The target was a helix-turn-helix DNA binding domain protein from an unclassified Benedictvirus, with the sequence MDTSSTERTDRVVINLVVELDLEEYARGFGLVGARSARDDLKKIVLYTVQNELQRMGLQRCTIYRR

The starting design was an antibody Fv with the sequence VH: QVQLVQSGAEVKKPGSSVKVSCKASGGTYKRLIISWVRQAPGQGLEWMGWILLLGGITNYAQKFQGRVIITADESSNTAYMELNSLKSEDTAVYYCAKVRGPSPYEPDSEFFDELDIWGQGTMVTVSS VL: DIVLTQTPLSLPVSLGDQASISCRSSQSLVDVDGDTYLHWYLQKPGQSPKLLIYKVSNRESGVPDRFSGSGSGTDFTLKISRVEAEDLGVYFCSQADELLRFTFGAGTKLELK

The site ran from Y25 and F29 through a loop at G30 to G33, along a helical stretch from A34 to Q54, and into a loop from Q59 to R65. It mixed hydrophobic side chains, including L31, I44, L46 and Y47, with charged ones such as R35, D40 and R65. Numbering is sequential along each chain; antibody residues are marked VH or VL, and unmarked residues belong to the target. All structures and binding effects described here were computed, and none was measured.

The first design, VH K30G + VH S109T + VL L100V, was predicted to diminish binding sharply. Originally, VH K30 and VH S109 had made backbone hydrogen bonds to F29 and S36, and VL L100 had rested against Y47. Glycine could have loosened CDR-H1 and valine shortened a hydrophobic contact, but the variant could not be placed reliably, so the cause remained open.

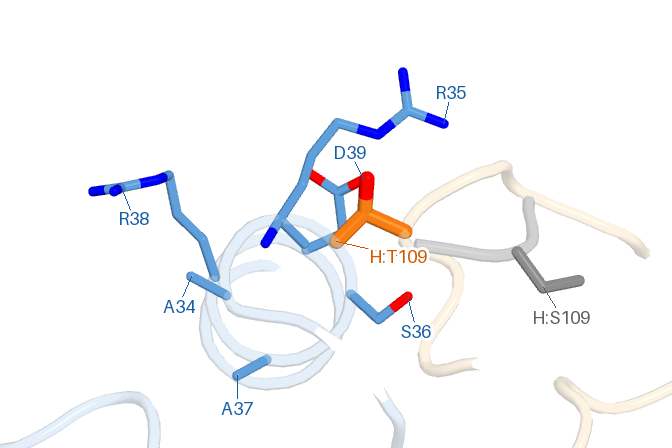
VH S109T near target A34 to D39, with the variant laid onto the earlier pose; old side chains are gray, new ones orange and target residues blue. These views use one predicted model apiece and draw its polar contacts as dashes; only those that persist from model to model count as bonds in the text.

With VH T58L + VH P107V, predicted affinity rose. Position 58 traded threonine's hydrogen bond to N51 for one made through its backbone, while valine kept proline's contact with V32. VH D108 and VH S109 lost their backbone bonds to S36, so the contacts offered no clear reason for the gain. Both substitutions were carried into the running best.

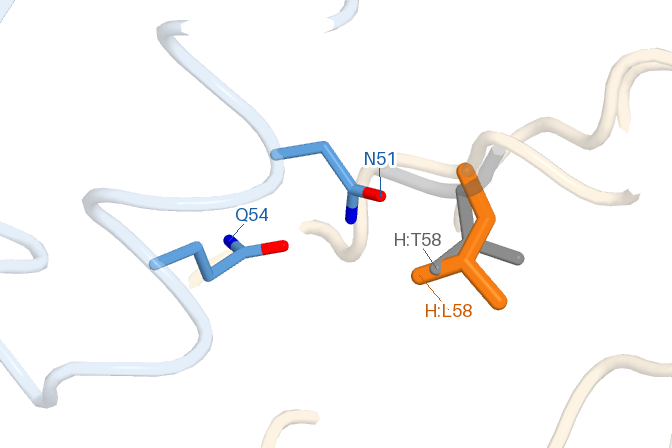
VH T58L beside target N51 and Q54.

VH Y29K + VH L52Y + VH I57T was strongly disfavored by the calculation, and no dependable complex emerged. VH Y29 had touched L31 and hydrogen-bonded to D40, VH L52 had grazed I44, and VH I57 had lain against I44, Y47, T48 and N51. A small, polar threonine may have covered that helical face poorly, although either accompanying substitution could also have been responsible.

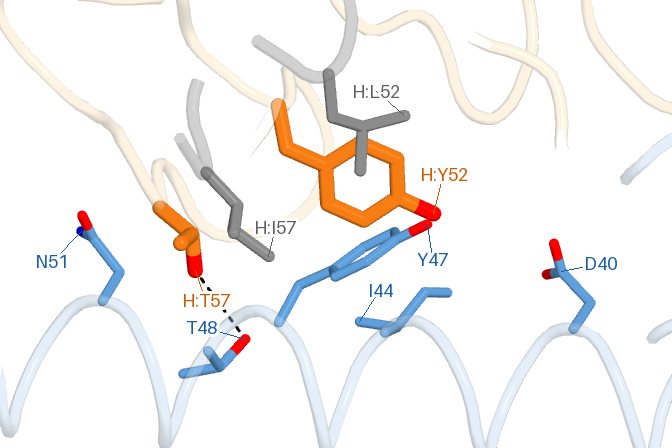
VH I57T and VH L52Y with target D40, I44, Y47, T48 and N51.

The combination VH I57T + VH P102Y + VH P104L was predicted to be highly deleterious. Its binding mode was again uncertain. Besides altering the isoleucine, it removed prolines that had met L31 and skimmed G30 and V32, possibly relaxing the shape of CDR-H3. The recurrence of VH I57T cast suspicion on it without isolating its effect.

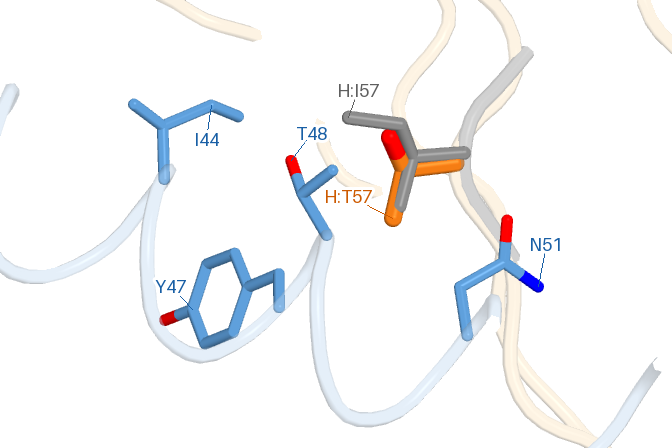
VH I57T near target I44, Y47, T48 and N51, with the variant laid onto the earlier pose.

The modelled interface deteriorated with VH L58Y + VL E98W. Tyrosine kept the backbone bond to N51 and added contact with R55. Tryptophan lay against R65 but gave up the glutamate's salt bridge and hydrogen bond to that residue, along with its contact with L46. Added aromatic surface apparently did not compensate for the lost charge pairing.

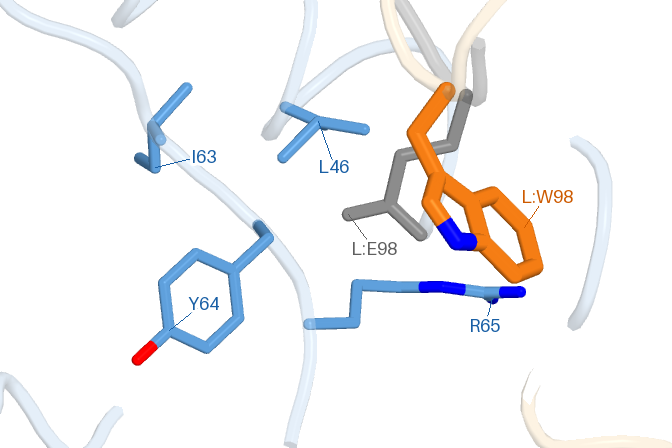
VL E98W with target L46, I63, Y64 and R65.

Predicted affinity fell steeply for VH L58T + VH D108S. The restored threonine bonded to N51 through both side chain and backbone. VH D108, however, had made a main-chain bond with V32, touched G33 and R35, and hydrogen-bonded to the backbone of A34, R35 and S36; serine offered only a backbone bond to S36. A carboxylate suits the exposed amide groups at the start of a helix, making its removal the likelier cause.

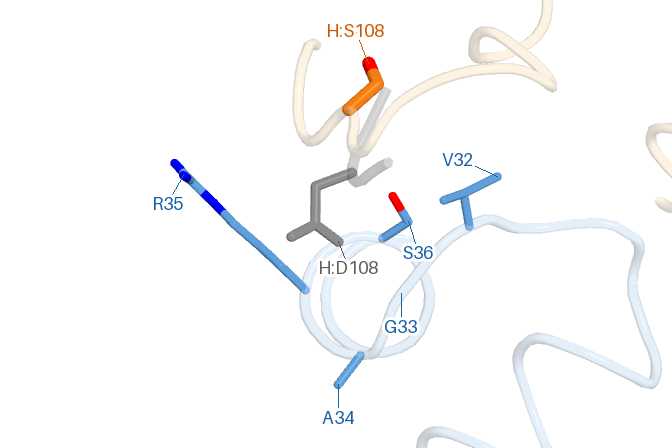
VH D108S with target V32 to S36.

For VH Y29L + VH L52I + VH L58Q, the calculation indicated a large loss of binding and yielded no trustworthy placement. Leucine could not reproduce the hydrogen bond from VH Y29 to D40. The other positions had supplied only a glancing contact with I44 and a backbone bond to N51, which made the tyrosine a plausible but unproven source of the loss.

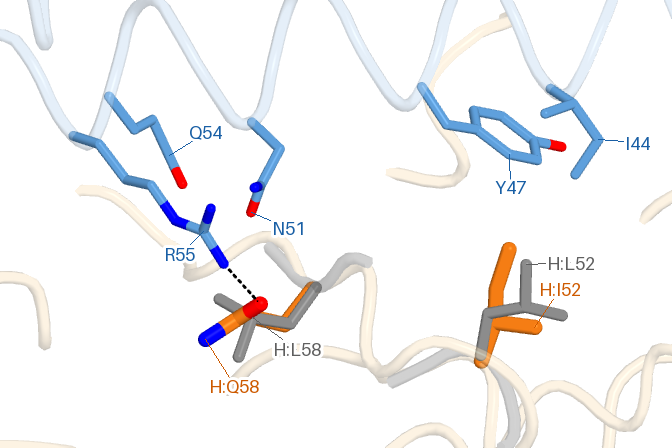
VH L58Q and VH L52I with target I44, Y47, N51, Q54 and R55.

VH K30F + VH W50V + VL R101I was predicted to diminish binding severely. VH K30 had bonded to the G28 backbone and touched F29, VH W50 had lain against Y47, and VL R101 had hydrogen-bonded to T62. The replacements removed polar groups and a broad aromatic surface together, and without a reliable complex these effects could not be separated.

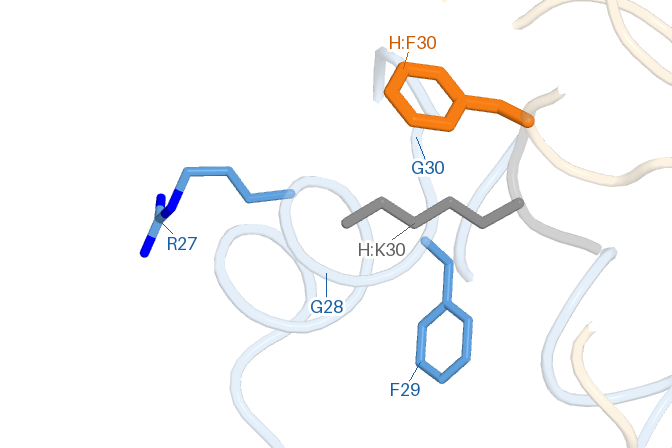
VH K30F with target R27 to G30.

The calculation favored VH L58S + VH N59L + VH E110D. Serine kept the backbone bond to N51 and added one to Q54. Leucine exchanged asparagine's hydrogen bond to Q54 for contact with Q50 and N51, whereas position 110 had no persistent contact before or after. A closer fit of CDR-H2 along the helix may have explained the gain, and all three substitutions entered the running best.

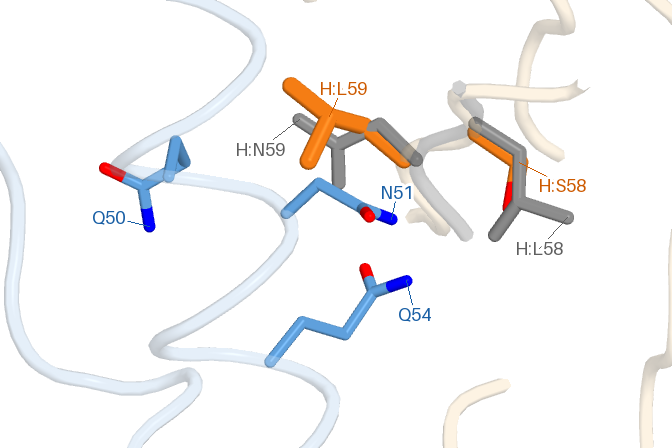
VH N59L and VH L58S with target Q50, N51 and Q54.

A large fall in predicted affinity followed VH K30G + VH D108P + VL E98R, whose position on the target was unresolved. VH K30 had been only lightly engaged with G28 and F29. Proline, though, lacked both the carboxylate and the backbone amide hydrogen available to VH D108 for binding V32 to S36. Arginine also placed a positive charge where VL E98 had paired with R65.

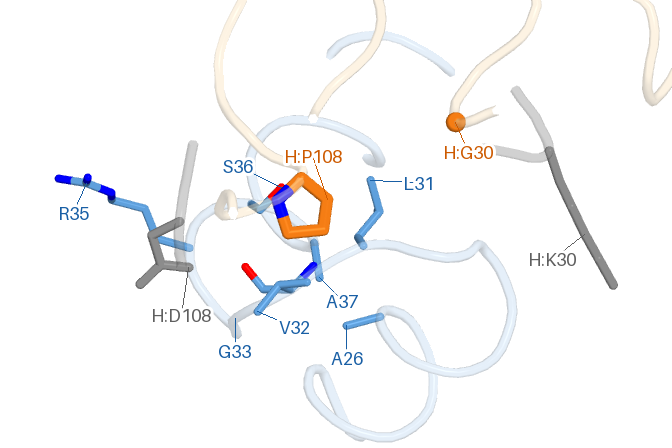
VH D108P and VH K30G near target A26, L31 to G33 and R35 to A37, with the variant laid onto the earlier pose.

VH R31M + VH F111D made the modelled interface deteriorate markedly. Methionine preserved contact with F29 and I44 but lost arginine's hydrogen bond to Y25 and salt bridge to D40. Aspartate formed a salt bridge with K43, which phenylalanine had simply touched, yet also sat near the like charge of D39. Both changes plausibly worsened the electrostatic match to this acidic part of the helix.

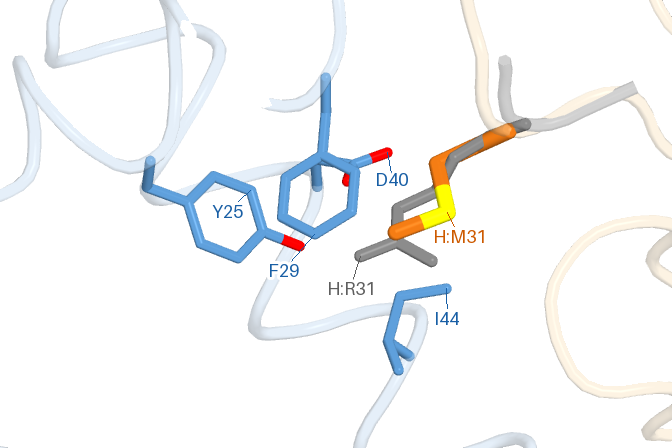
VH R31M with target Y25, F29, D40 and I44.

VH Y29F + VH S109H + VH F111R was predicted to be deleterious. None of the new residues held a lasting contact, so the links from VH Y29 to L31 and D40 and from VH F111 to K43 disappeared. VH D108 also lost its hold on V32 to A34. The missing tyrosine hydroxyl may have mattered, as may displacement of CDR-H3 by its larger side chains.

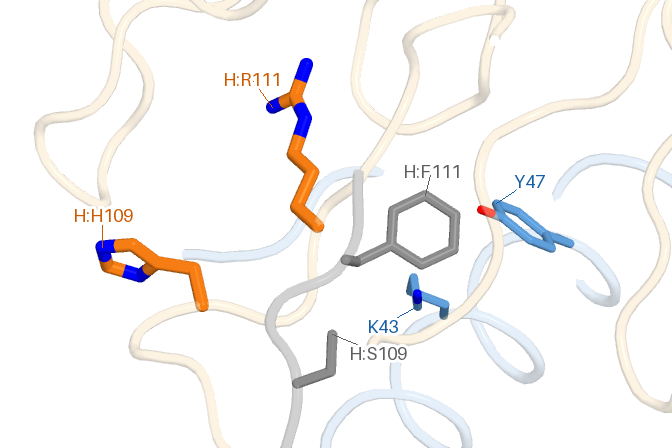
VH F111R and VH S109H with target K43 and Y47.

The calculation strongly disfavored VH L54F + VH L59Y + VH S109R. Tyrosine hydrogen-bonded to Q50 and touched Q54, but phenylalanine lost leucine's contact with F29, and arginine found no stable partner. VH V107 and VH D108 let go of V32, while VH D110 approached the similarly charged D39. As with histidine, a bulky residue at VH position 109 accompanied a disturbed CDR-H3, suggesting limited room there.

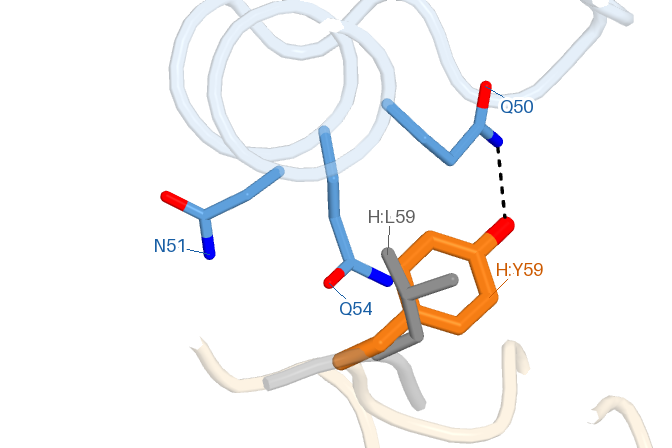
VH L59Y with target Q50, N51 and Q54.

Predicted affinity fell with VH Y29D + VH L54D + VH V107G. The first aspartate lost tyrosine's contacts with L31 and D40, and the second only brushed F29. Glycine gained a backbone bond to R35 but abandoned V32, and VH D108 detached from V32 to A34. New polar contacts, including VH D110 with S36, apparently could not replace the lost hydrophobic contacts and loop anchoring.

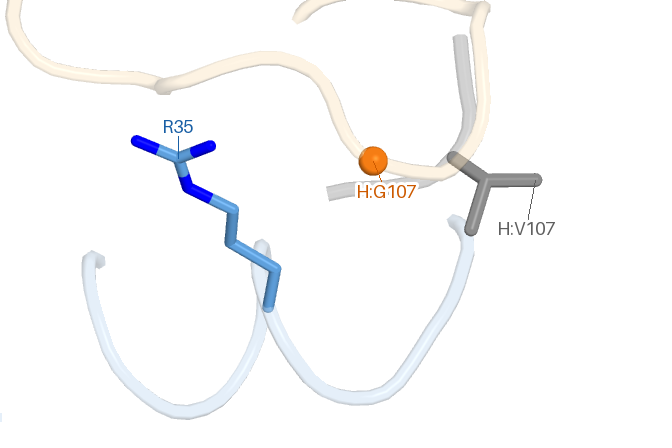
VH V107G beside target R35, with the old binder laid onto the new pose.

VH L52I + VH E114D + VL Y37F was predicted to boost binding. Isoleucine lightly touched Y47 as well as I44, and the other two positions had no sustained target contact before or after. Elsewhere, VH Y29 settled against D40 and VL D33 gained a salt bridge to R65. The benefit may therefore have been indirect, through loop positioning, and all three substitutions were carried forward.

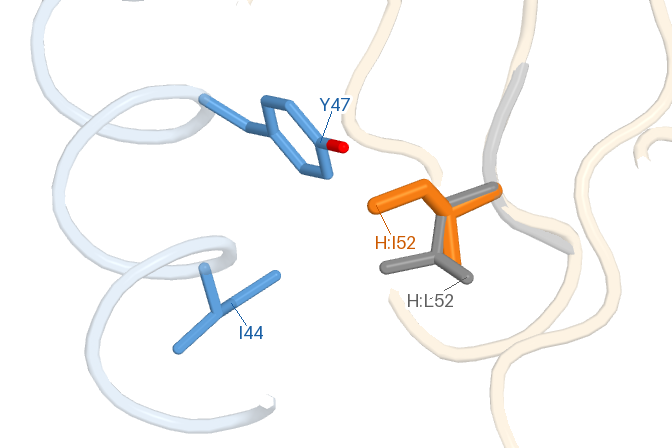
VH L52I with target I44 and Y47.

VH D110Q + VL V32E was predicted to be neutral, leaving the running best unchanged. Glutamine lost the salt bridge that VH D110 now made with R35, and the new glutamate only skirted R65 and R66. The bridge from VL D33 to R65 also disappeared. These charge pairs seemed dispensable, unless the added negative charge near the arginines offset their loss.

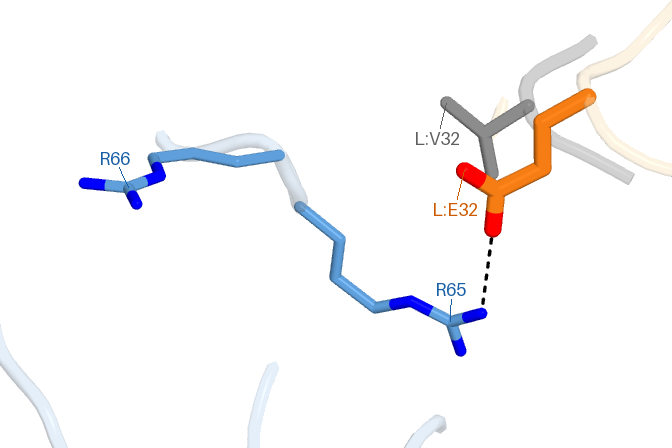
VL V32E with target R65 and R66.

The modelled interface deteriorated greatly with VH S58H + VH D108S + VL E98L. Histidine kept the backbone bond to N51 but not that to Q54. Serine again reduced the aspartate's network to a backbone bond with S36, and leucine retained L46 while losing Y64 and R65. The result was consistent with a need for both acidic residues, although their contributions were not separated.

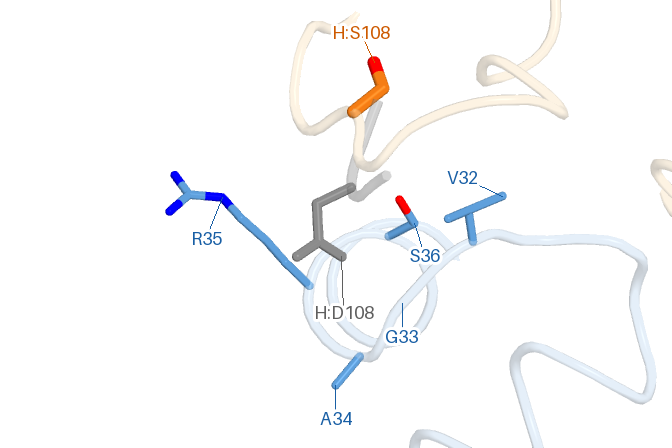
VH D108S with target V32 to S36.

VH D110Q + VH F111P + VL L99P was predicted to be strongly deleterious. VH F111 had by then spanned L31, S36, D39, D40 and K43, whereas proline merely grazed K43. The VL proline kept Y47 and Q50 but lost L46 and I63. Since VH D110Q had appeared in a neutral design, the prolines were the likelier cause, through reduced surface or constrained backbones.

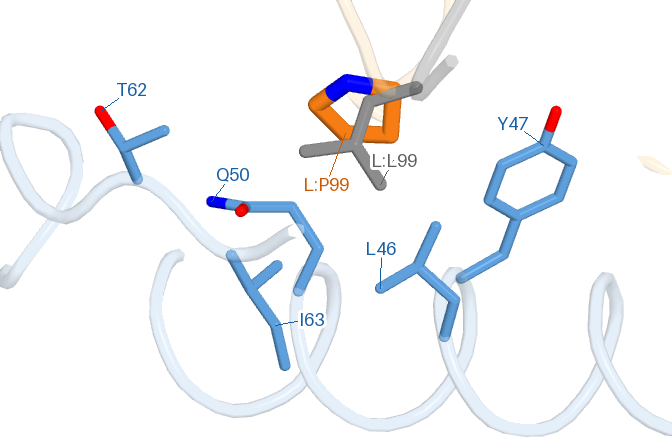
VL L99P with target L46, Y47, Q50, T62 and I63.

The best design overall thus differed from the start by VH L52I + VH T58S + VH N59L + VH P107V + VH E110D + VH E114D + VL Y37F. It was predicted, with a confidently modelled interface, to bind far better than the starting design. Its sequence was VH: QVQLVQSGAEVKKPGSSVKVSCKASGGTYKRLIISWVRQAPGQGLEWMGWIILLGGISLYAQKFQGRVIITADESSNTAYMELNSLKSEDTAVYYCAKVRGPSPYEVDSDFFDDLDIWGQGTMVTVSS VL: DIVLTQTPLSLPVSLGDQASISCRSSQSLVDVDGDTFLHWYLQKPGQSPKLLIYKVSNRESGVPDRFSGSGSGTDFTLKISRVEAEDLGVYFCSQADELLRFTFGAGTKLELK

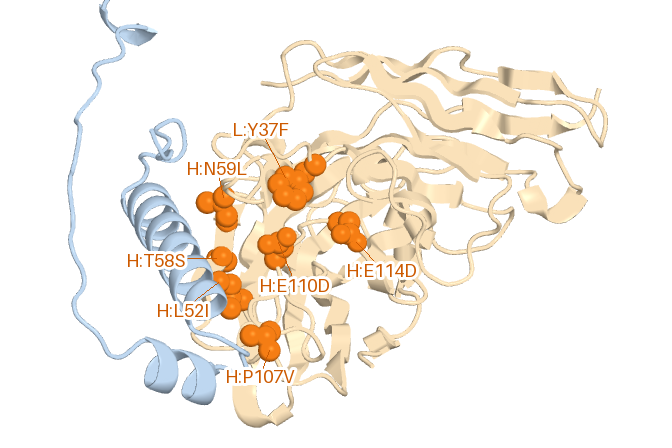
The whole final complex, with the target pale blue, the binder pale orange and side chains that differ from the start as orange spheres.

Taken together, the predictions favored polar anchors around a hydrophobic center, although no substitution was tested alone. The anchors were an aspartate at VH 108 for the backbone of V32 to S36, tyrosine at VH 29 and arginine at VH 31 for D40, and glutamate at VL 98 for R65. Between them, the preferred designs kept aromatic VH W50 on Y47 and VH F111 across L31 and the helix near D40. Aliphatic VH L54, VH I57, VH V107, VL L99 and VL L100 covered F29, V32, I44, L46 and Y47. Serine at VH 58, bonding through its backbone, and leucine at VH 59 together suited the stretch from Q50 to Q54.

The calculations disfavored designs that removed or reversed the anchoring charges, made the hydrophobic residues smaller or polar, put bulky side chains at VH 109, or brought an acid close to D39. Proline at VH 108, VH 111 or VL 99 likewise appeared only in strongly disfavored designs. Predicted gains came from modest changes beside the main contacts, with the anchoring side chains left in place.